Designing a minibinder against RimM

How can a small protein cover an exposed, largely nonpolar stretch of strands and loops while satisfying the charges, amides and backbone groups scattered across it? This is the problem posed by a site on ribosome maturation factor RimM from Paracholeplasma. All structures and outcomes here are predictions from a model, and none has been checked by experiment.

Target sequence: MSYEIGRMINTHGIRGEVKVKTDSDFDRFVVGKTVYLFDKEEKREFTIKAVRKFNQGLIIKFQGIDDINDIEYLKGSLIYTDEKPVLKEDEYHYKDLIGLNVYNKNNELIGIVNDVMDVPQGHLLQVKTSEKMVLIPFVSAFIKEINDQSIKIEEIEGLL

Starting binder: MYVDKDGKVLTDDEAWVLFVKLLNEAMEKDPEAFEEVKKENPKAWLEMKREFFERRGYTYVEQ

Backbone model:
Amino acid sequence: MSYEIGRMINTHGIRGEVKVKTDSDFDRFVVGKTVYLFDKEEKREFTIKAVRKFNQGLIIKFQGIDDINDIEYLKGSLIYTDEKPVLKEDEYHYKDLIGLNVYNKNNELIGIVNDVMDVPQGHLLQVKTSEKMVLIPFVSAFIKEINDQSIKIEEIEGLL
Amino acid sequence: MYVDKDGKVLTDDEAWVLFVKLLNEAMEKDPEAFEEVKKENPKAWLEMKREFFERRGYTYVEQ
Repeated sequence: MSYEIGRMINTHGIRGEVKVKTDSDFDRFVVGKTVYLFDKEEKREFTIKAVRKFNQGLIIKFQGIDDINDIEYLKGSLIYTDEKPVLKEDEYHYKDLIGLNVYNKNNELIGIVNDVMDVPQGHLLQVKTSEKMVLIPFVSAFIKEINDQSIKIEEIEGLL
Repeated sequence: MYVDKDGKVLTDDEAWVLFVKLLNEAMEKDPEAFEEVKKENPKAWLEMKREFFERRGYTYVEQ
């Protein structure tokens, strides 16, 4: 499962560096980590060799990419990671959670995210189950996994 | 912070989770109550949370 973390907006120089725009509040671009870009429908994996700030974005060097001709074809592509985001209030586009399938720890389908509420203490997922609407607090104690298709949760009652 | 009838203090996370559980219980009894919870007013939200806890035997203590 892939998480969108930025966009390659252009090349930088002739030695294969790339300019990246990101809106993430935490460092998703870490030396030694693998990220993915797509050449049309083909997934291309890259390992980050160096990261530095540049204006309002980042300059990224990938391992083994030393020439502009080896990376230029990915200009404009989105950048993804398989690394699950750290659960913090301001690190998600919470409207993008609407429509995701919700599974319990036993991989049983509980329902679908119907809405997300932004309240003073954090976010609440409204999940439409087969019988009723259920509110689930969006905290790491309960939200165990998120990807572009699903959310895995722990049972709410376990904290009482 | 909230304190139960035995004097146990709830952490902020414990209070948050318990409030959501109690809210789910209230919504089972009155499904239309959810539309009121969607209000954006932070002060009203915190007052509603306090009322839910107090009706169920918890005491709010100023920090």

The binder has 63 residues, so every residue numbered above 100 belongs to the target. Each round makes substitutions in the template, meaning the best design so far.

Q: Round 1 puts V17→T, L18→Y and N24→D into helix 1. What happens?

A: Predicted affinity is lower, and the template stays. In it, V17 touches target F142, N24 hydrogen-bonds to the L135 backbone, and L18 has no steady partner. The variant cannot be placed reliably, but aspartate's lack of a side-chain donor may matter.

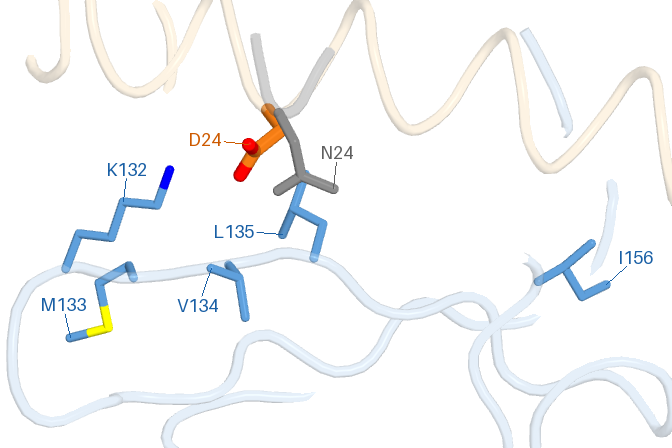
N24→D near target K132, V134 and L135, with the old side chain gray, the new one orange and target residues blue. In every panel, a dashed line is a polar contact in that particular model; the text counts only contacts that most of the models share.

Q: How do W16→F and N24→A fare in round 2?

A: The calculation disfavors them. W16 lies against target V119, Q121, L124 and P137. Phenylalanine offers less surface and alanine cannot keep the N24 hydrogen bond, so either could contribute, though the new arrangement is uncertain.

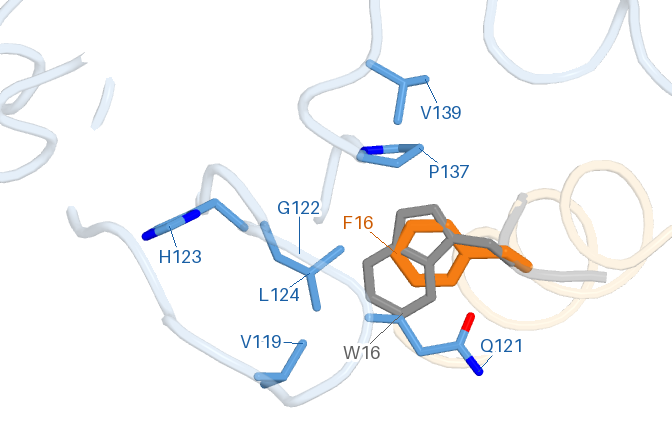
W16→F, laid onto the template's pose, near target V119, Q121, L124 and P137.

Q: What follows from D12→N, L23→F and K38→A in round 3?

A: A predicted loss. D12 only grazes target Q121, L23 meets L135, and K38 in helix 2 rests on M117 while pairing with D115. Losing that salt bridge is a plausible cost, but no dependable pose emerges.

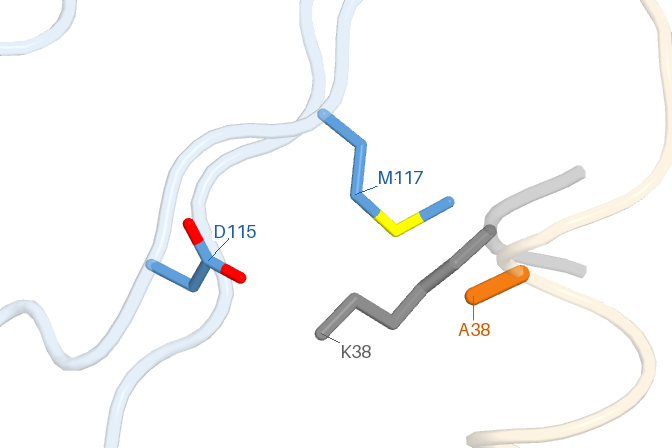
K38→A near target D115 and M117.

Q: Round 4 combines L18→A, L23→S, F34→H and W45→Q. What is the result?

A: By the model, this variant is less likely to bind. F34 in helix 2 covers target M117, Q126 and L135, while W45 in helix 3 covers V119, P120 and L124. The new contacts are unresolved, but smaller or more polar groups probably shield this surface poorly.

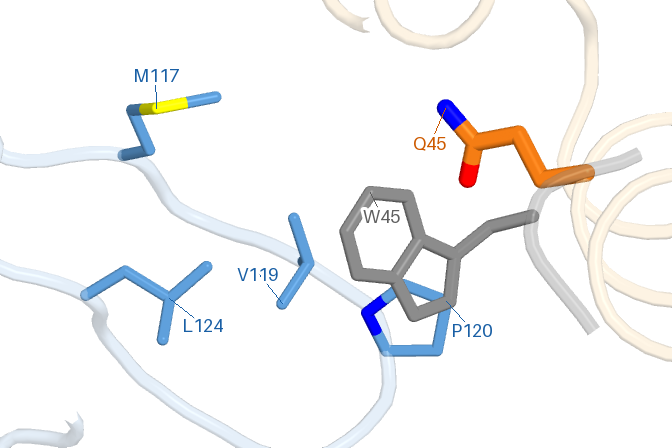
W45→Q near target M117, V119, P120 and L124.

Q: What do V17→K, L18→M, K21→R and L23→Q do in round 5?

A: They lower predicted affinity. L18 and K21 have no steady partners, so suspicion falls on putting charged or polar groups where V17 and L23 meet target F142 and L135. The variant's placement remains unclear.

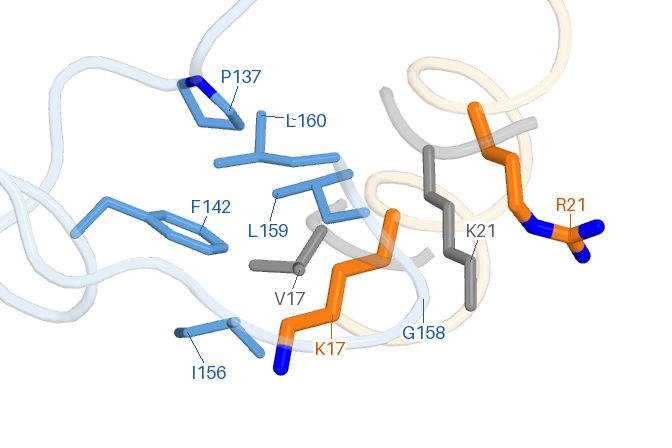
V17→K and K21→R near target P137, F142 and L159.

Q: Round 6 tries L23→E, M27→H and E28→S. How does it compare?

A: The predicted loss is large. In the template, L23 and M27 both touch target L135, and E28 forms a salt bridge with K132. No reliable pose results, perhaps because nonpolar cover and charge pairing are removed together.

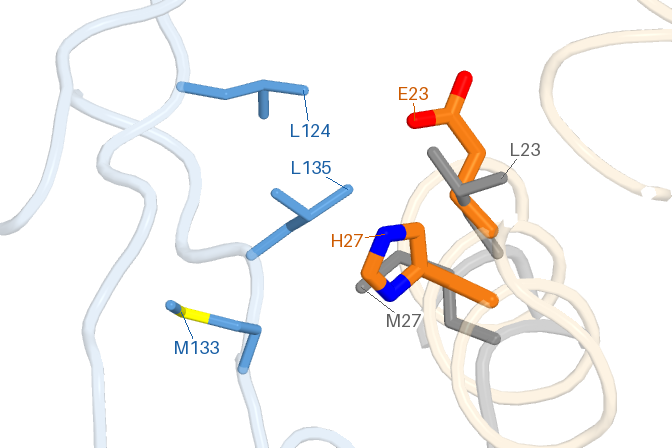
M27→H and L23→E near target L124, M133 and L135.

Q: What comes of V17→A and V37→E in round 7?

A: The pair is disfavored by the calculation. Alanine has less reach toward target F142, and glutamate adds charge where V37 brushes M117. Either might hurt, but the new geometry is unsettled.

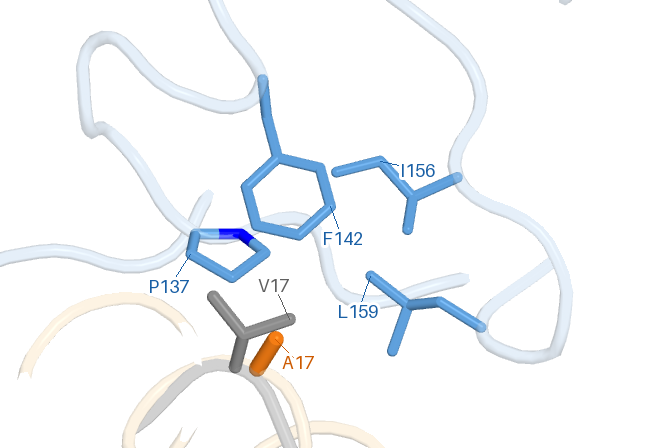
V17→A near target P137, F142 and L159.

Q: Round 8 brings D13→E, K21→F and P42→G. What changes?

A: Predicted affinity is higher, and this becomes the template. Two previously idle helix 1 positions engage, E13 with target V139 and F21 with L159. G42, like the proline, only skims P120. Elsewhere W16 gains G122, F19 gains Q121 and V20 gains I136, while F34 loses Q126. An aromatic ring against leucine plausibly helps, though no substitution is isolated.

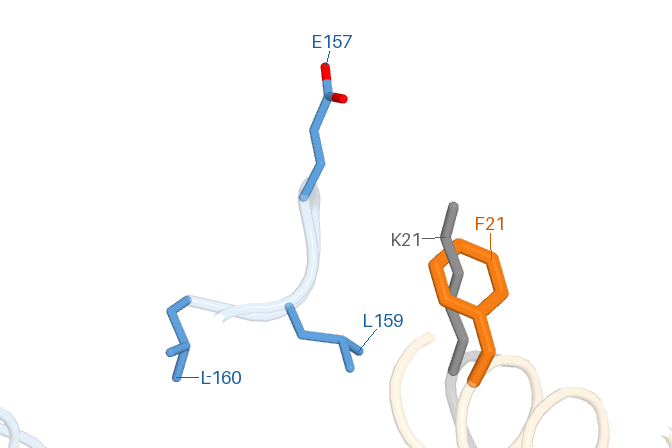
K21→F near target E157, L159 and L160.

Q: How do V17→I, E40→M, G42→P and K49→E fare in round 9?

A: The calculation favors them, and all carry forward. I17 keeps target F142, the restored P42 now rests against P120, and E49 touches Q121 as lysine did. M40, in a loop, has no steady partner, and V20 loses I136. The larger isoleucine may fit F142 better, but the contacts do not settle the cause.

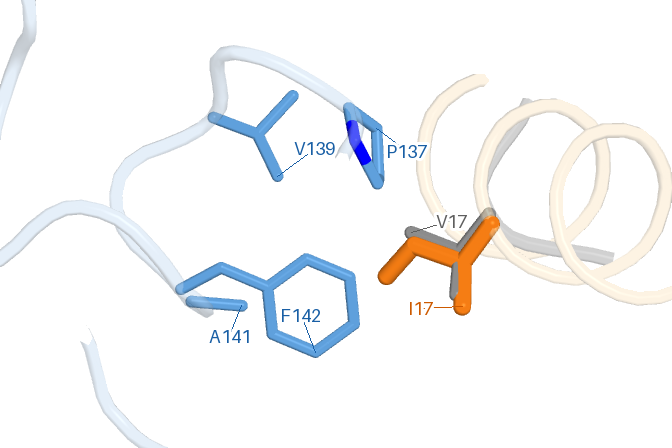
V17→I near target P137, V139, A141 and F142.

Q: Round 10 tests N24→E, M27→A, P42→S and L46→K. What is the effect?

A: A predicted loss. E24 touches target V134 and L135 but lacks the backbone hydrogen bond, and A27 gives up methionine's contacts with M133, V134 and L135. Positions 42 and 46 still meet P120, so the helix 1 losses seem the likelier cause.

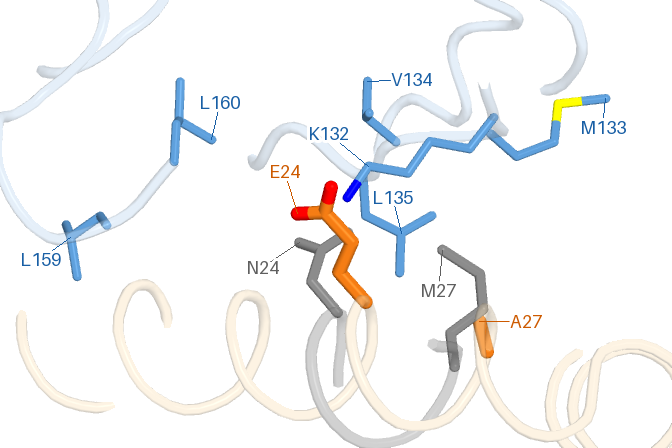
N24→E and M27→A near target M133, V134 and L135.

Q: What do F34→L and F53→M yield in round 11?

A: A predicted gain and a new template. L34 keeps target L135 and trades M117 for Q126, while position 53 has no steady contact before or after. W45 now reaches M117, and both W45 and E49 hydrogen-bond to Q121, although W16, F19 and M27 shed contacts. The smaller leucine may let helix 3 settle differently, but M53 could also contribute.

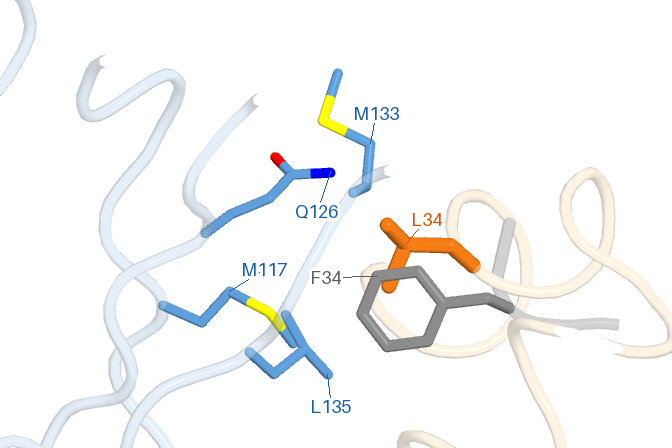
F34→L near target M117, Q126, M133 and L135.

Q: Round 12 makes I17→V, L23→A, N24→A and E49→D. What happens?

A: Predicted affinity is far lower. The template residues touch target F142 and L135 and hydrogen-bond to the L135 backbone and Q121. Every replacement is shorter, probably weakening several anchors at once, and the model finds no trustworthy placement.

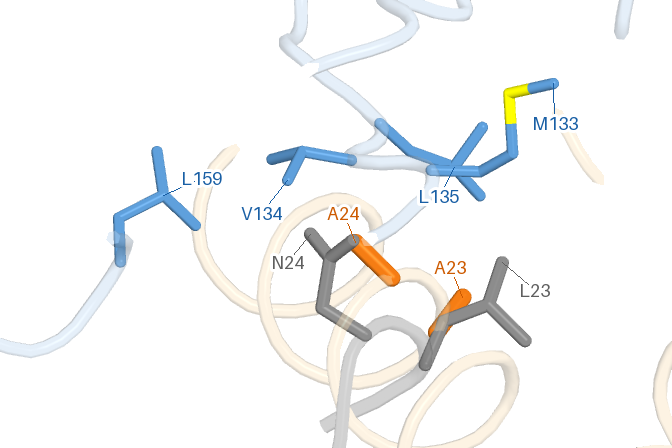
N24→A and L23→A, laid onto the template's pose, near target V134, L135 and L159.

Q: How do Y2→F and V37→A compare in round 13?

A: Predicted affinity is about the same, so the template stays. Neither position 2 in strand 1 nor position 37 in helix 2 steadily touches the target, before or after. Added contacts of M27 with M133 and L34 with M117 bring no evident benefit.

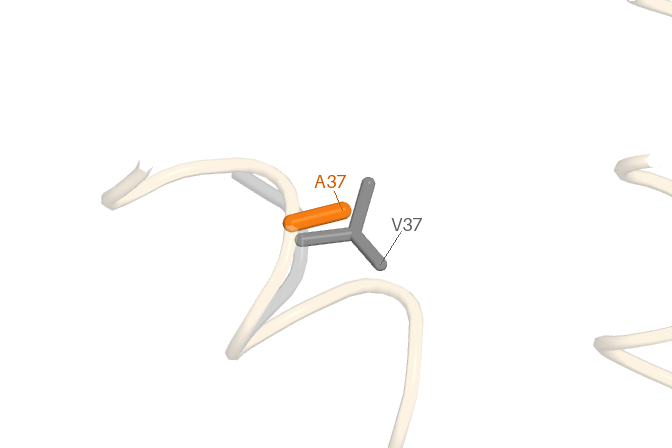
V37→A, with no target residue close enough to draw.

Q: What follows from M27→I and K43→E in round 14?

A: The calculation is essentially indifferent, and neither is kept. In this template M27 has no steady partner, whereas I27 reaches target L135. Position 43 stays out of contact, and L34 gains M133. More contact does not guarantee a predicted gain.

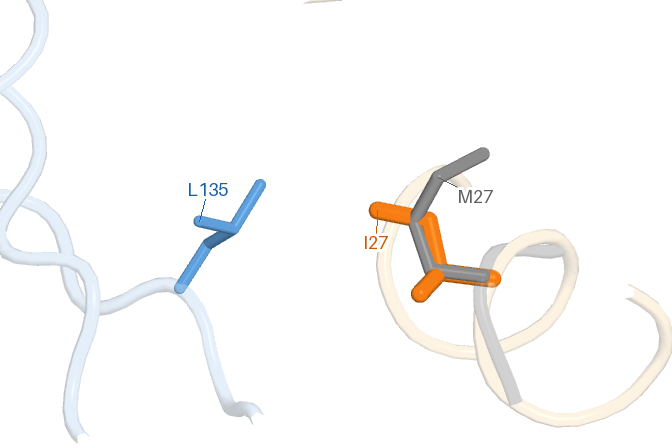
M27→I near target L135.

Q: Round 15 introduces W16→Y, F21→L and E49→Q. What is the result?

A: By the model, binding is about as likely as before, and the template stands. Y16 trades target L124 for V139 and hydrogen-bonds to the H123 backbone. L21 keeps L159 but loses G158, and Q49 preserves the bond to Q121. Similar chemistry appears to do similar work.

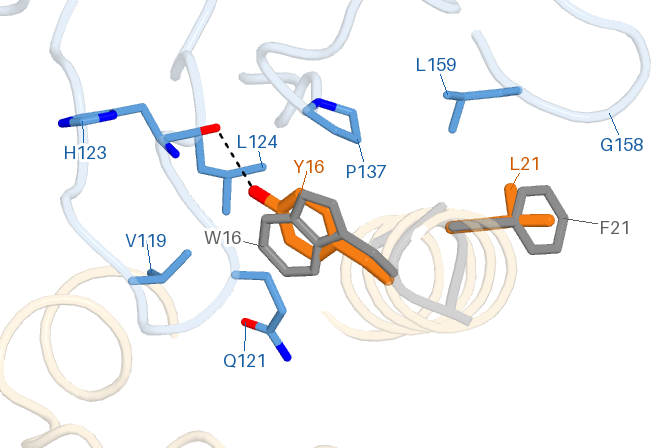
W16→Y and F21→L near target V119, H123, P137 and L159.

Q: What do N24→W, L34→M and K38→W do in round 16?

A: They are strongly disfavored by the calculation. W24 still bonds to the target L135 backbone, M34 adds M133, and W38 spreads over D115, V116, M117, Q126 and L135. However, the D115 salt bridge gives way to a hydrogen bond, and E49 loses its bond to Q121. Those losses or crowding may outweigh the added surface.

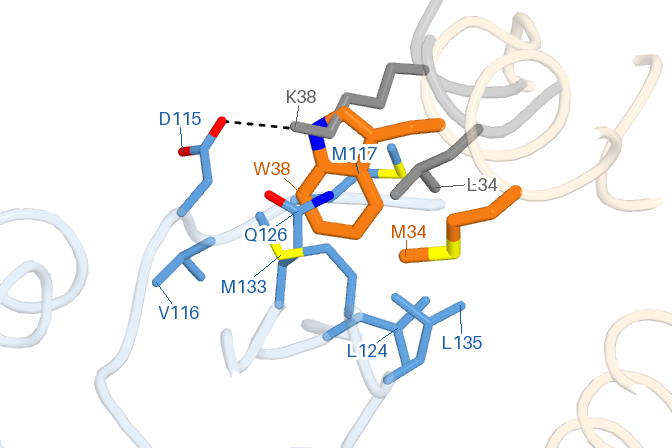
K38→W and L34→M near target D115, M117, Q126 and L135.

Q: Round 17 combines E13→W, L34→W and W45→V. How does it fare?

A: Predicted affinity is lower. W13 settles on target V139, which E13 only brushes in this template, and W34 adds hydrogen bonds to D115 and Q126. Yet V45 retains only V119, and K38 loses M117 and its Q126 bond. Tryptophans elsewhere apparently fail to compensate.

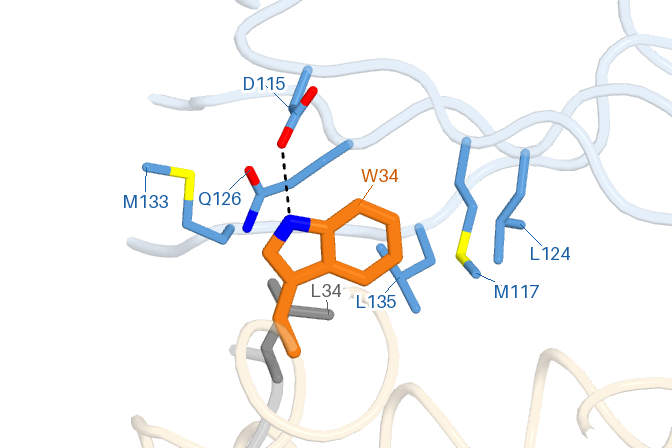
L34→W near target D115, M117, Q126 and L135.

Q: What comes of E13→L, L23→R, W45→M and E49→Y in round 18?

A: A large predicted loss. L13 meets target V139, but R23 scarcely reaches L135, M45 holds only M117, and Y49 touches Q121 without a hydrogen bond. The binder shifts, with W16 leaving P137 and L34 leaving Q126 and L135, which suggests that the replaced residues help position the helices.

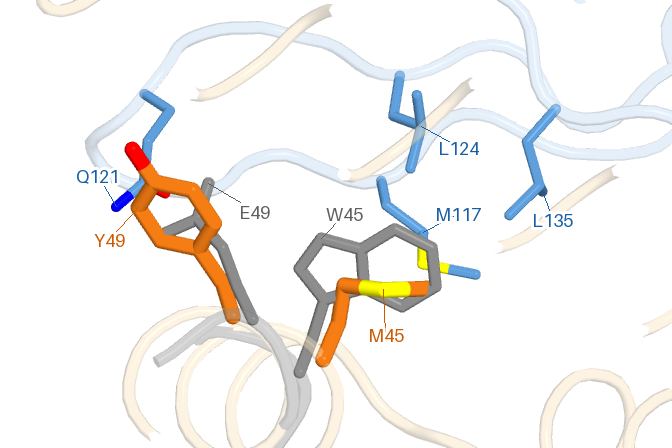
W45→M and E49→Y, with the old binder laid onto the new pose, near target M117, Q121 and L124.

Q: Round 19 pairs D6→N with V37→A. What is the effect?

A: There is no clear predicted gain or loss, and the template stays. Loop position 6 and position 37 lack steady target contacts in either form, which probably explains the tolerance. L34 again picks up M117.

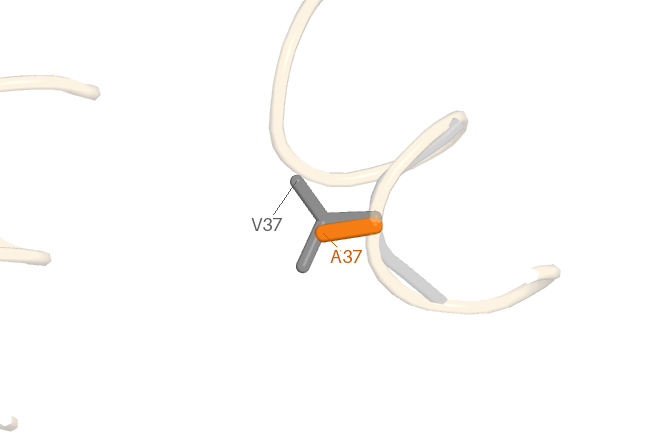
V37→A, with no target residue near enough to show.

The best design is the round 11 template, whose predicted affinity is far higher than at the start and whose interface is confidently modelled. It carries D13→E, V17→I, K21→F, F34→L, E40→M, K49→E and F53→M.

Final binder: MYVDKDGKVLTDEEAWILFVFLLNEAMEKDPEALEEVKKMNPKAWLEMEREFMERRGYTYVEQ

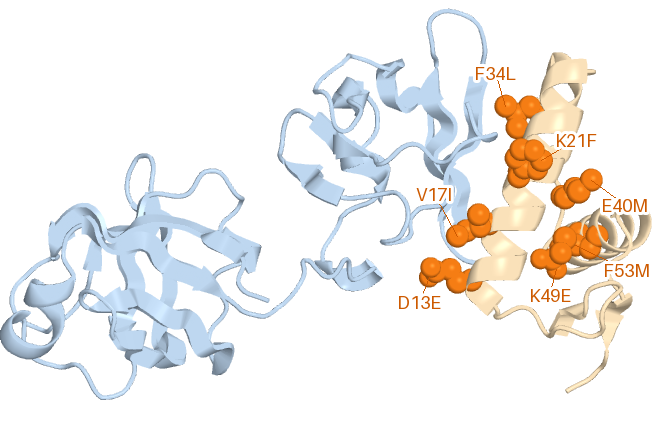
The final complex, with the target pale blue, the binder pale orange and side chains that differ from the start as orange spheres.

The predictions favor broad nonpolar cover of this site. Binder W16 and V20 lie over target L124 and P137, I17 meets F142, F21 meets L159, and L23 and L34 share L135. W45 spans M117, V119, P120 and L124, with L46 beside P120. Tyrosine at 16 and leucine at 21 are tolerated in the one combination tried, whereas every variant that replaces W45 or L23 is disfavored.

They also favor specific polar partners: asparagine at 24 for the target L135 backbone, lysine at 38 for D115, glutamate at 28 for K132, and glutamate or glutamine at 49 for Q121. They argue against shrinking several anchors together, putting charge at 17 or 23, and trading a salt bridge for bulk. Because substitutions come in groups, each of these preferences remains an inference.